User: The target is a TonB C-terminal domain-containing protein: MLTLNTSSAQNQKEKEETVWLIASELPNFQYKSGSSMYESFALYVQDSLRLPAPECQGKVLVSFVVEKDSTISTVEIRQGLDNCPGYDKEVRRLLQSMPAWTPGKNNGETVRFSMRMPIIFQLKP

The starting design is a 94-residue minibinder: NFEIAYFRLQAILEEMKGGDAKPSPEQLEKAKEKLRKLEEKFKKKGKEKLAKYARAAIKAVEENENKDVPVEKIRDAVMLALADEFEKLQNGEN

Modelled complex:
């Protein structure tokens, strides 16, 4: 019945530290006619990105965790856009507006997985 | 394609332990050697697009190895290089 609080704290820390970067199956994202996860991601960005200003052109590198429940968490900007106020807010809106992801798996078990994805800021063609 | 390159290249780069620490010269050479072997394997199998991704990863490592940066920054540079290569291949072949 009683479990040690120290045990629970250690399990919580280890759970946070078990965000995977490599697994037997990557998270997947299907969007429109994308033939792969990255093609779907790129197509979603192309359709959905709201450029804060015309000078906001370049690549933002973002990391985020695909959670076991298909949601996105732990959004970090790894490389931003120096001359584009508002890019951070837009990246966060864009990611939070995505349809649900399929979580990654390692040997059949669903895992939390950290993705590093470029988001291309450019005027729509 | 990009997804295949992402997975294969990330696996090699994750062998460089230490995240926030600078890579050792040994870690860098080991990673580059594995990336070169992967590129050669793709070329032998006629997988030219995948070979180009491996080449892009090698260049990203080389451009950053002397910048006194953490391992994570080198991984970031590789990811940006893969994105650049994807755009290049999209524009050249459809």
């Amino acid at each position: 019945m009683l479990t040690l609080n120290t045990s629970s704290a250690q399990n919580q820390k280890e759970k946070e530290e078990t965000v995977w970067l490599i697994a037997s199956e990557l998270p997947n994202f299907q969007y429109k006619s994308g033939s792969s996860m990255y093609e779907s991601f790129a197509l979603y960005v192309q359709d959905s990105l709201r450029l804060p200003a015309p000078e906001c052109q370049g690549k933002v590198l973002v990391s985020f965790v695909v959670e076991k429940d298909s949601t996105i968490s732990t959004v970090e900007i790894r490389q931003g856009l120096d001359n584009c106020p508002g890019y951070d807010k837009e990246v966060r809106r864009l990611l939070q507006s995505m349809p649900a992801w399929t979580p990654g798996k390692n040997n059949g078990e669903t895992v939390r997985f950290s993705m590093r994805m470029p988001i291309i800021f450019q005027l729509k063609p | 394609n990009f997804e295949i390159a992402y997975f294969r290249l990330q696996a090699i780069l994750e062998e460089m332990k230490g995240g926030d620490a600078k890579p050792s010269p040994e870690q860098l050479e080991k990673a580059k050697e594995k990336l070169r072997k992967l590129e050669e394997k793709f070329k032998k199998k006629g997988k030219e697009k995948l070979a180009k991704y491996a080449r892009a990863a090698i260049k990203a490592v080389e451009e950053n190895e002397n910048k006194d940066v953490p391992v994570e920054k080198i991984r970031d540079a590789v990811m940006l290089a893969l994105a650049d290569e994807f755009e290049k291949l999209q524009n050249g072949e459809n």

How does it sit on the target?

Reply: It uses two helices. On helix 1, Phe2, Glu3, Tyr6, Phe7 and Glu14 cover a largely hydrophobic patch that includes target Ile22, Leu26, Met37 and Tyr38. On helix 4, Glu72 and Asp76 form salt bridges with target Arg78 and Arg116, while Asp84 and Glu87 pair with target Lys59. Binder Met79, Leu80, Ala83 and Phe86 add nonpolar packing. All structures and binding effects here are computed, with no binder made or tested.

User: Should aspartate 20 to asparagine in the binder be considered a gain-of-binding edit?

Reply: No, it is predicted to be neutral. Neither side chain makes lasting target contact from this loop, so the starting sequence remains the working design.

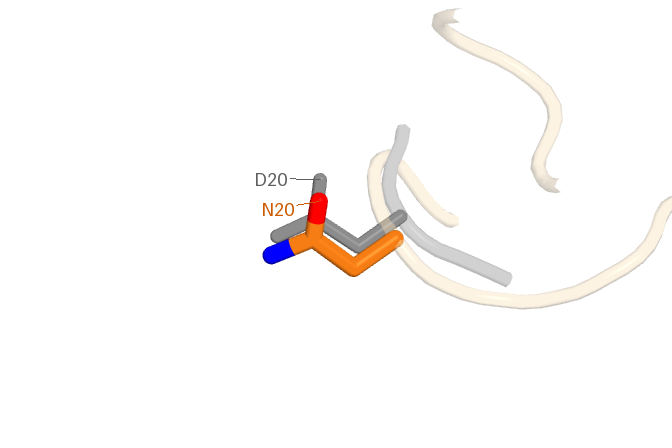
Aspartate 20 to asparagine, with the old side chain gray and the new orange; target residues, blue in close-ups, are too distant to appear. The close-ups each come from a single predicted structure, whose polar contacts are dashed; the description keeps to bonds found in a majority of the models.

User: Is binding stronger with phenylalanine 2 to methionine, aspartate 76 to glutamate, methionine 79 to asparagine and leucine 80 to valine?

Reply: No, it is predicted to be far weaker, with no reliable pose. Glu76 keeps its charge but is longer, while Asn79 and Val80 offer less nonpolar surface to target Arg116, Lys59 and Leu61. Together they may spoil the fit of helix 4.

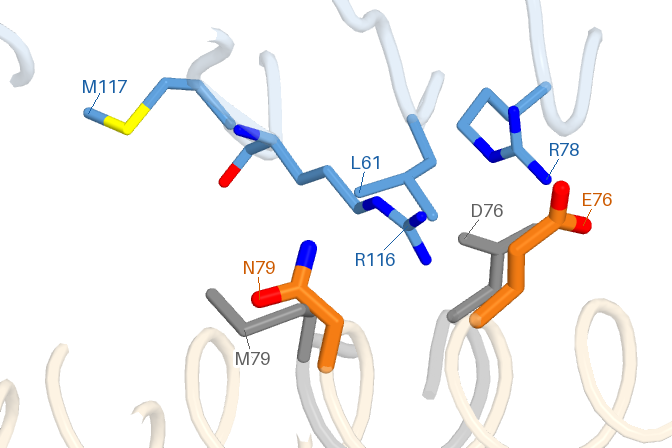
Aspartate 76 to glutamate and methionine 79 to asparagine, overlaid on the earlier pose near target Arg78 and Arg116.

User: If built, would phenylalanine 2 to threonine, tyrosine 6 to lysine, glutamine 10 to methionine and glutamate 14 to aspartate beat the working design?

Reply: Probably not; it is expected to fall short. The pose shifts, and Thr2 loses target Tyr38. Lys6 settles against that ring, giving up the tyrosine's contacts with target Leu26 and the Arg116 backbone. Losing two aromatic side chains plausibly loosens helix 1.

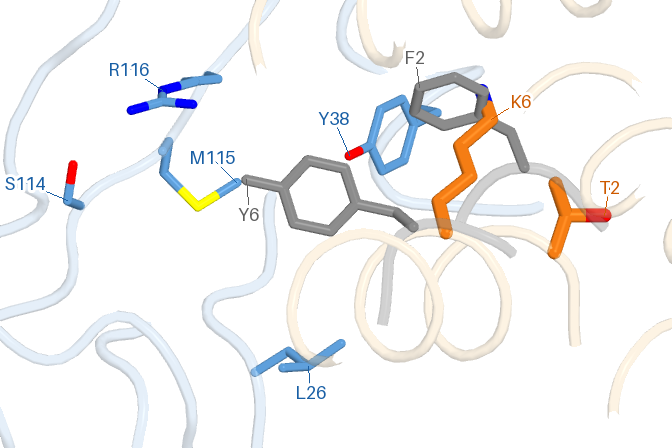
Tyrosine 6 to lysine and phenylalanine 2 to threonine, with target Leu26, Tyr38 and Arg116.

User: Do phenylalanine 2 to leucine, glutamate 3 to arginine, aspartate 76 to tyrosine and alanine 83 to valine make a gain-of-binding variant?

Reply: No, the predicted loss is large, and the binder's placement is uncertain. Tyr76 cannot replace the salt bridges to target Arg78 and Arg116, and Val83 may crowd target Pro118.

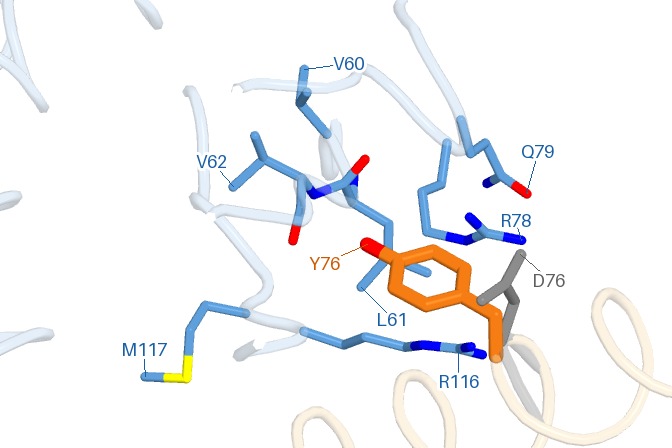
Aspartate 76 to tyrosine, overlaid on the earlier pose near target Leu61, Arg78 and Arg116.

User: Does the design bind more strongly with glutamate 3 to alanine, glutamate 72 to phenylalanine, arginine 75 to asparagine and alanine 83 to proline?

Reply: No, computed binding is weaker, and no dependable pose emerges. Ala3's side chain cannot hydrogen-bond to the target Met37 backbone, Phe72 has no charge for the target arginines, and proline may distort helix 4.

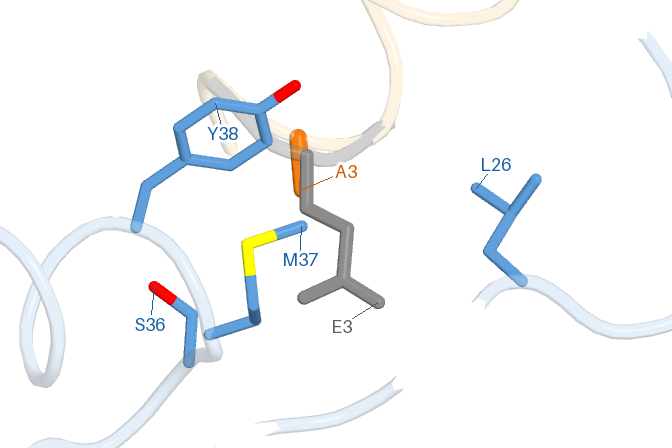
Glutamate 3 to alanine, with target Ser36, Met37 and Tyr38.

User: Would tyrosine 6 to phenylalanine alone beat the working design?

Reply: Probably not; they are predicted to be even. Removing the hydroxyl costs the hydrogen bond to the target Arg116 backbone, and the ring now only grazes target Arg116 and Met117. That bond seems dispensable here, but the edit is not kept.

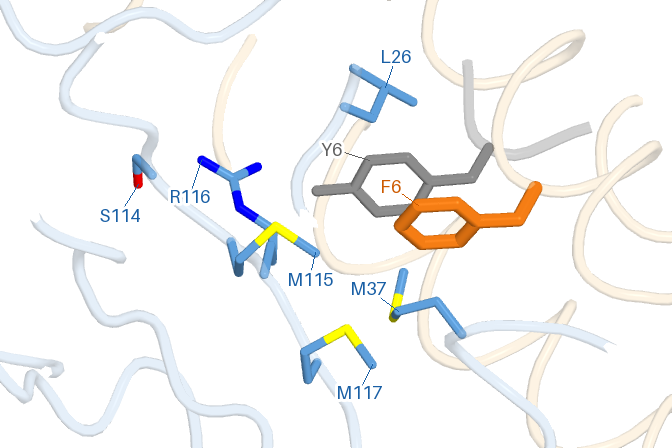
Tyrosine 6 to phenylalanine, with target Leu26, Arg116 and Met117.

User: Is there a gain from tyrosine 6 to phenylalanine together with alanine 11 to arginine, glutamate 14 to lysine and alanine 77 to glycine?

Reply: No, modelled binding drops, although Lys14 gains a hydrogen bond to the target Leu21 backbone. Since Phe6 alone is neutral, suspicion falls on its companions or the combination. Arg11 finds no stable partner, and Gly77, which makes no lasting contact either, may destabilize helix 4.

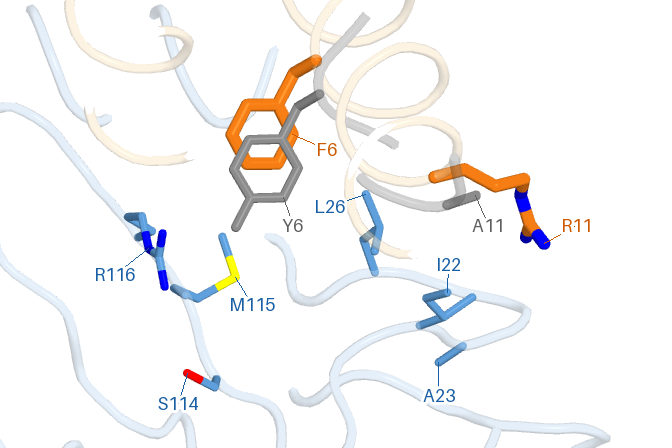
Tyrosine 6 to phenylalanine and alanine 11 to arginine, with target Ile22, Leu26 and Arg116.

User: Is stronger binding predicted for phenylalanine 2 to glutamine, glutamate 3 to histidine, tyrosine 6 to serine and aspartate 76 to lysine?

Reply: No, the prediction is much weaker binding, without a trustworthy pose. The rings that meet target Tyr38 and Leu26 are gone, and Lys76 would probably repel the target arginines that aspartate attracts.

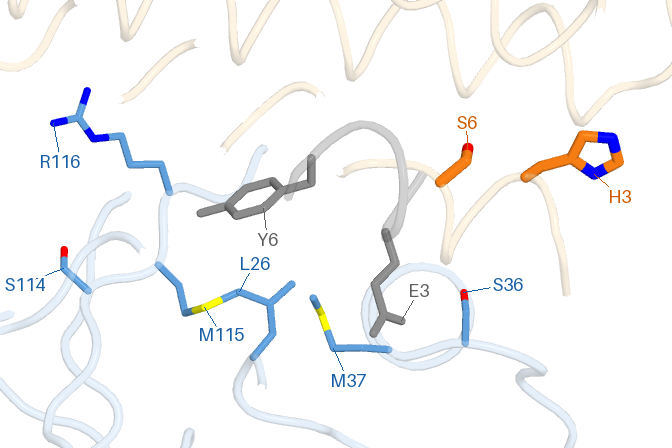
Glutamate 3 to histidine and tyrosine 6 to serine, overlaid on the earlier pose near target Leu26 and Met37.

User: Would a binder with glutamate 3 to methionine, glutamate 14 to isoleucine, glutamate 72 to lysine and aspartate 76 to serine outdo the working design?

Reply: Probably not; it is expected to fall far short, and it cannot be placed with confidence. Four acids disappear, including both partners of target Arg78 and Arg116. Lost charge pairing is a likely cause, though no edit is isolated.

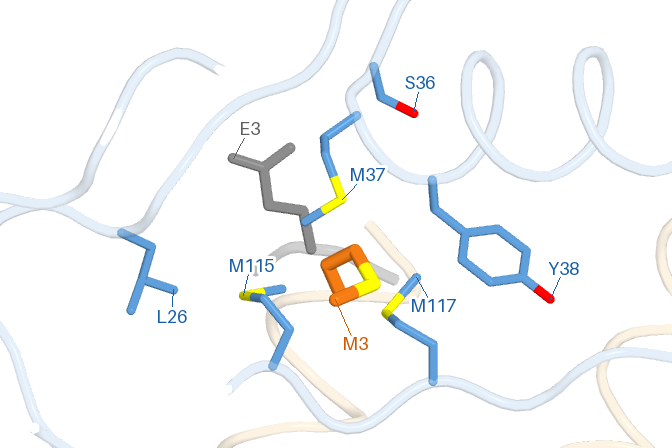
Glutamate 3 to methionine, with target Ser36, Met37 and Tyr38.

User: Should phenylalanine 2 to methionine, glutamate 72 to aspartate, phenylalanine 86 to tyrosine and glutamate 87 to aspartate count as a gain?

Reply: No, predicted binding is about the same. Met2 and Tyr86 still rest against target Tyr38, and Asp72 still pairs with both arginines, though the shorter Asp87 loses its salt bridge to target Lys59. These conservative edits seem tolerated together. The working design is still the starting one.

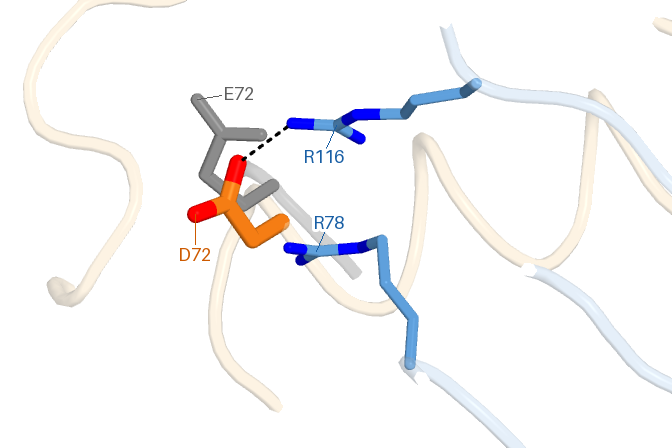
Glutamate 72 to aspartate, with target Arg78 and Arg116.

User: Does phenylalanine 86 to tryptophan strengthen binding?

Reply: Yes, it is predicted to bind more strongly. Trp86 meets the same target residues, Tyr38 and Glu39, and its larger ring may cover them better. Nearby on helix 4, Ala83 trades target Lys59 for Ile120, Asp84 packs against that lysine, and Glu87 gains a hydrogen bond to target Gln122. Trp86 joins the working design.

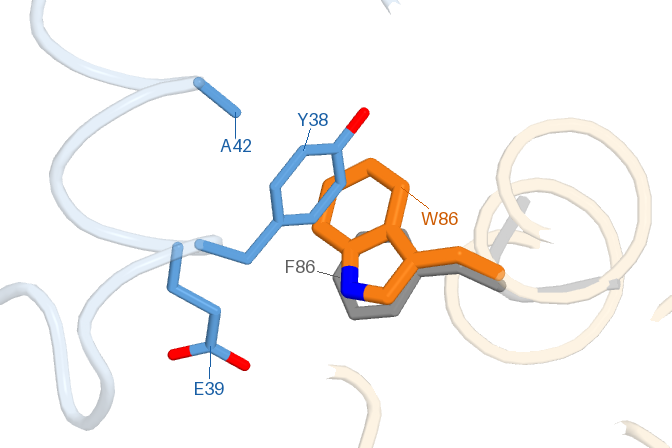
Phenylalanine 86 to tryptophan, with target Tyr38, Glu39 and Ala42.

User: Assuming leucine 50 to lysine were built, would it beat this new working design?

Reply: Probably not; it is predicted to fall short. Neither residue has a steady target contact from helix 3, yet binder Phe2 loses target Pro118. The contacts offer no direct explanation, though the leucine may support the binder's own fold.

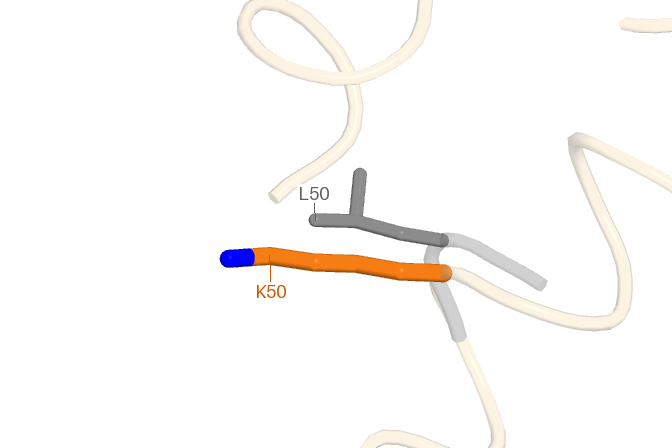
Leucine 50 to lysine, with no target residue near enough to draw.

User: Are glutamate 3 to aspartate, glycine 19 to leucine, asparagine 66 to glycine and arginine 75 to leucine a gain-of-binding set?

Reply: Yes, a gain is predicted. Leu75 lies against target Arg116, replacing a like-charged side chain that only brushed it. Leu19 reaches from a loop to target Leu21, where glycine had no lasting contact. Asp3 loses a hydrogen bond to target Ser36 but keeps those to the Met37 and Tyr38 backbone, and Gly66 stays off the interface. Binder Phe7 also picks up target Met37 and Phe113.

Less repulsion and more nonpolar contact could explain the gain, but no single edit can take the credit. All four are carried forward.

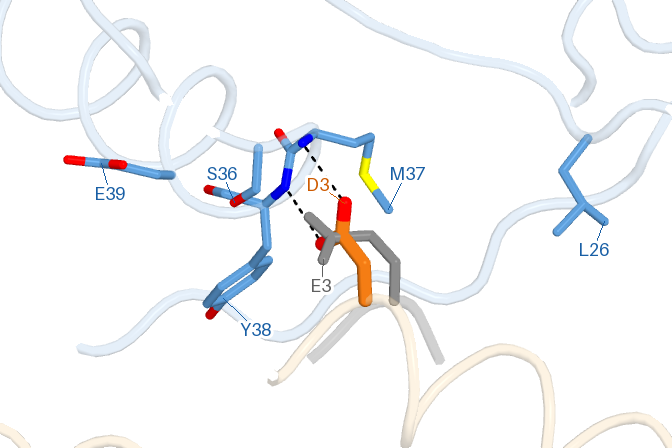
Glutamate 3 to aspartate, with target Ser36, Met37 and Tyr38.

User: Is binding tighter with tyrosine 6 to glutamate, leucine 19 to isoleucine, aspartate 76 to proline and leucine 80 to serine?

Reply: No, it is computed to be far weaker, with the pose unresolved. Glu6 lacks the ring that lies along target Met115, Arg116 and Met117. Pro76 removes salt bridges and may kink helix 4, while Ser80 offers little to target Leu61.

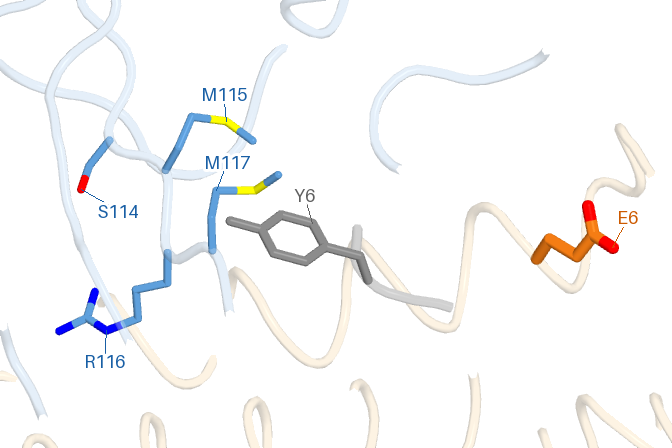
Tyrosine 6 to glutamate, overlaid on the earlier pose near target Met115, Arg116 and Met117.

User: Would phenylalanine 2 to tyrosine, phenylalanine 7 to alanine, alanine 11 to glutamate and leucine 80 to isoleucine surpass the working design?

Reply: Probably not; the predicted shortfall is large. Ala7 cannot fill the space among target Leu26, Met37, Phe113 and Met115, and Glu11 loses alanine's contact with target Ile22. The binder shifts, perhaps for lack of those anchors, and Tyr2 ends up on target Ala42 and Val45.

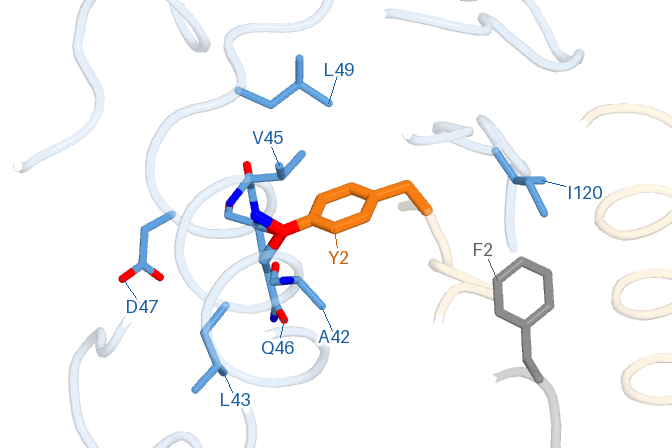
Phenylalanine 2 to tyrosine near target Ala42 and Val45, with the old binder overlaid on the new pose.

User: Is binding gained with aspartate 3, glutamine 10 and glutamate 72 each to asparagine, plus methionine 79 to lysine?

Reply: No, a large loss is predicted, with no clear docking position. Asn72 cannot form salt bridges, and Lys79 would put positive charge beside target Arg116. Neutral Asn3 and shorter Asn10 may also weaken hydrogen bonds to the target backbone at Met37 and Leu21, respectively.

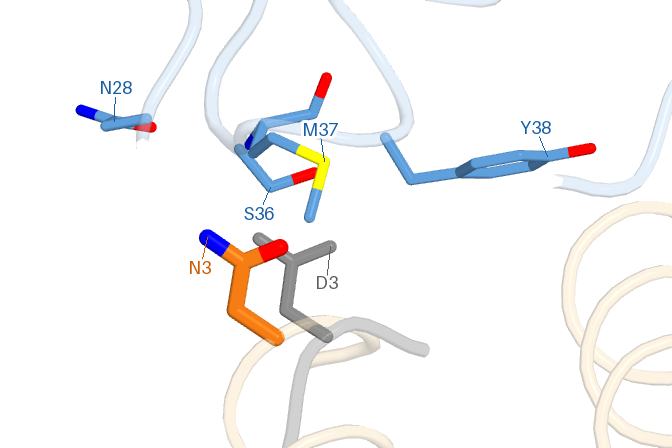
Aspartate 3 to asparagine, with target Ser36, Met37 and Tyr38.

User: Do phenylalanine 2 to leucine, leucine 75 to glutamate, leucine 80 to alanine and alanine 83 to asparagine give stronger binding?

Reply: No, modelled binding is much weaker, and the pose is doubtful. Ala80 would leave a gap by target Lys59 and Leu61, while Asn83 would press a polar group toward target Pro118 and Ile120. Eroded nonpolar packing is a plausible cause.

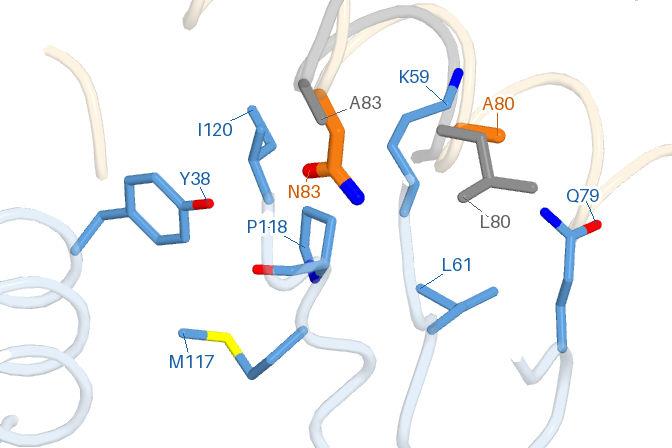
Alanine 83 to asparagine and leucine 80 to alanine, overlaid on the earlier pose near target Leu61, Pro118 and Ile120.

User: If built, would glutamate 72 to lysine, leucine 75 to glutamate, methionine 79 to phenylalanine and tryptophan 86 to leucine beat the working design?

Reply: Probably not; it is expected to trail far behind. Glu75 gains a salt bridge to target Arg116, and Phe79 keeps contact there. However, Lys72 now faces target Arg78 with a like charge, and Leu86 offers target Tyr38 less surface. Those costs probably outweigh the new pairing.

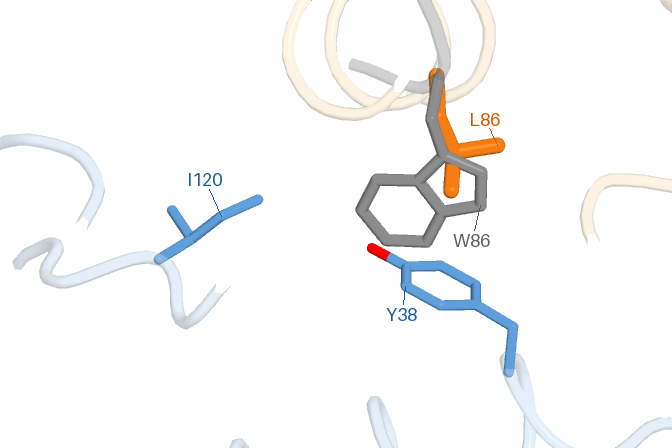
Tryptophan 86 to leucine, with target Tyr38 and Ile120.

User: Which design is best overall?

Reply: It is the current working design: NFDIAYFRLQAILEEMKGLDAKPSPEQLEKAKEKLRKLEEKFKKKGKEKLAKYARAAIKAVEENEGKDVPVEKILDAVMLALADEWEKLQNGEN

It carries glutamate 3 to aspartate, glycine 19 to leucine, asparagine 66 to glycine, arginine 75 to leucine and phenylalanine 86 to tryptophan. It is predicted to bind far better than the start, with a confidently modelled interface.

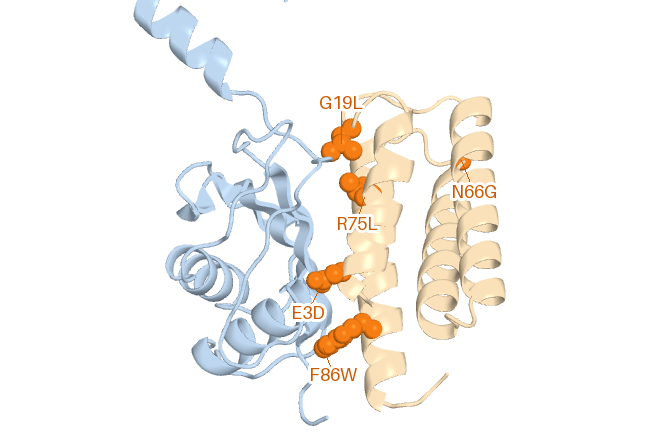
The final complex, with the target pale blue, the binder pale orange and side chains that differ from the start as orange spheres.

User: What does this target want from a binder?

Reply: On helix 1, the predictions favor a bulky nonpolar residue at position 2 for target Tyr38, aromatic rings at 6 and 7 for the patch around target Met115, and an acid at 3 for the backbone of target Met37 and Tyr38.

On helix 4, they favor acids at 72 and 76 for target Arg78 and Arg116, with Asp84 facing target Lys59. Nonpolar side chains suit positions 79 and 80, and a small one suits 83. Tryptophan at 86 is the only gain traced to a single edit, while leucines at 19 and 75 belong to a favorable group.

They disfavor positive charge facing the target arginines, small or polar replacements for the hydrophobic anchors, proline or glycine within helix 4, and lysine at binder position 50. Apart from that lysine, these warnings come from rounds with several edits, so each position's share is uncertain.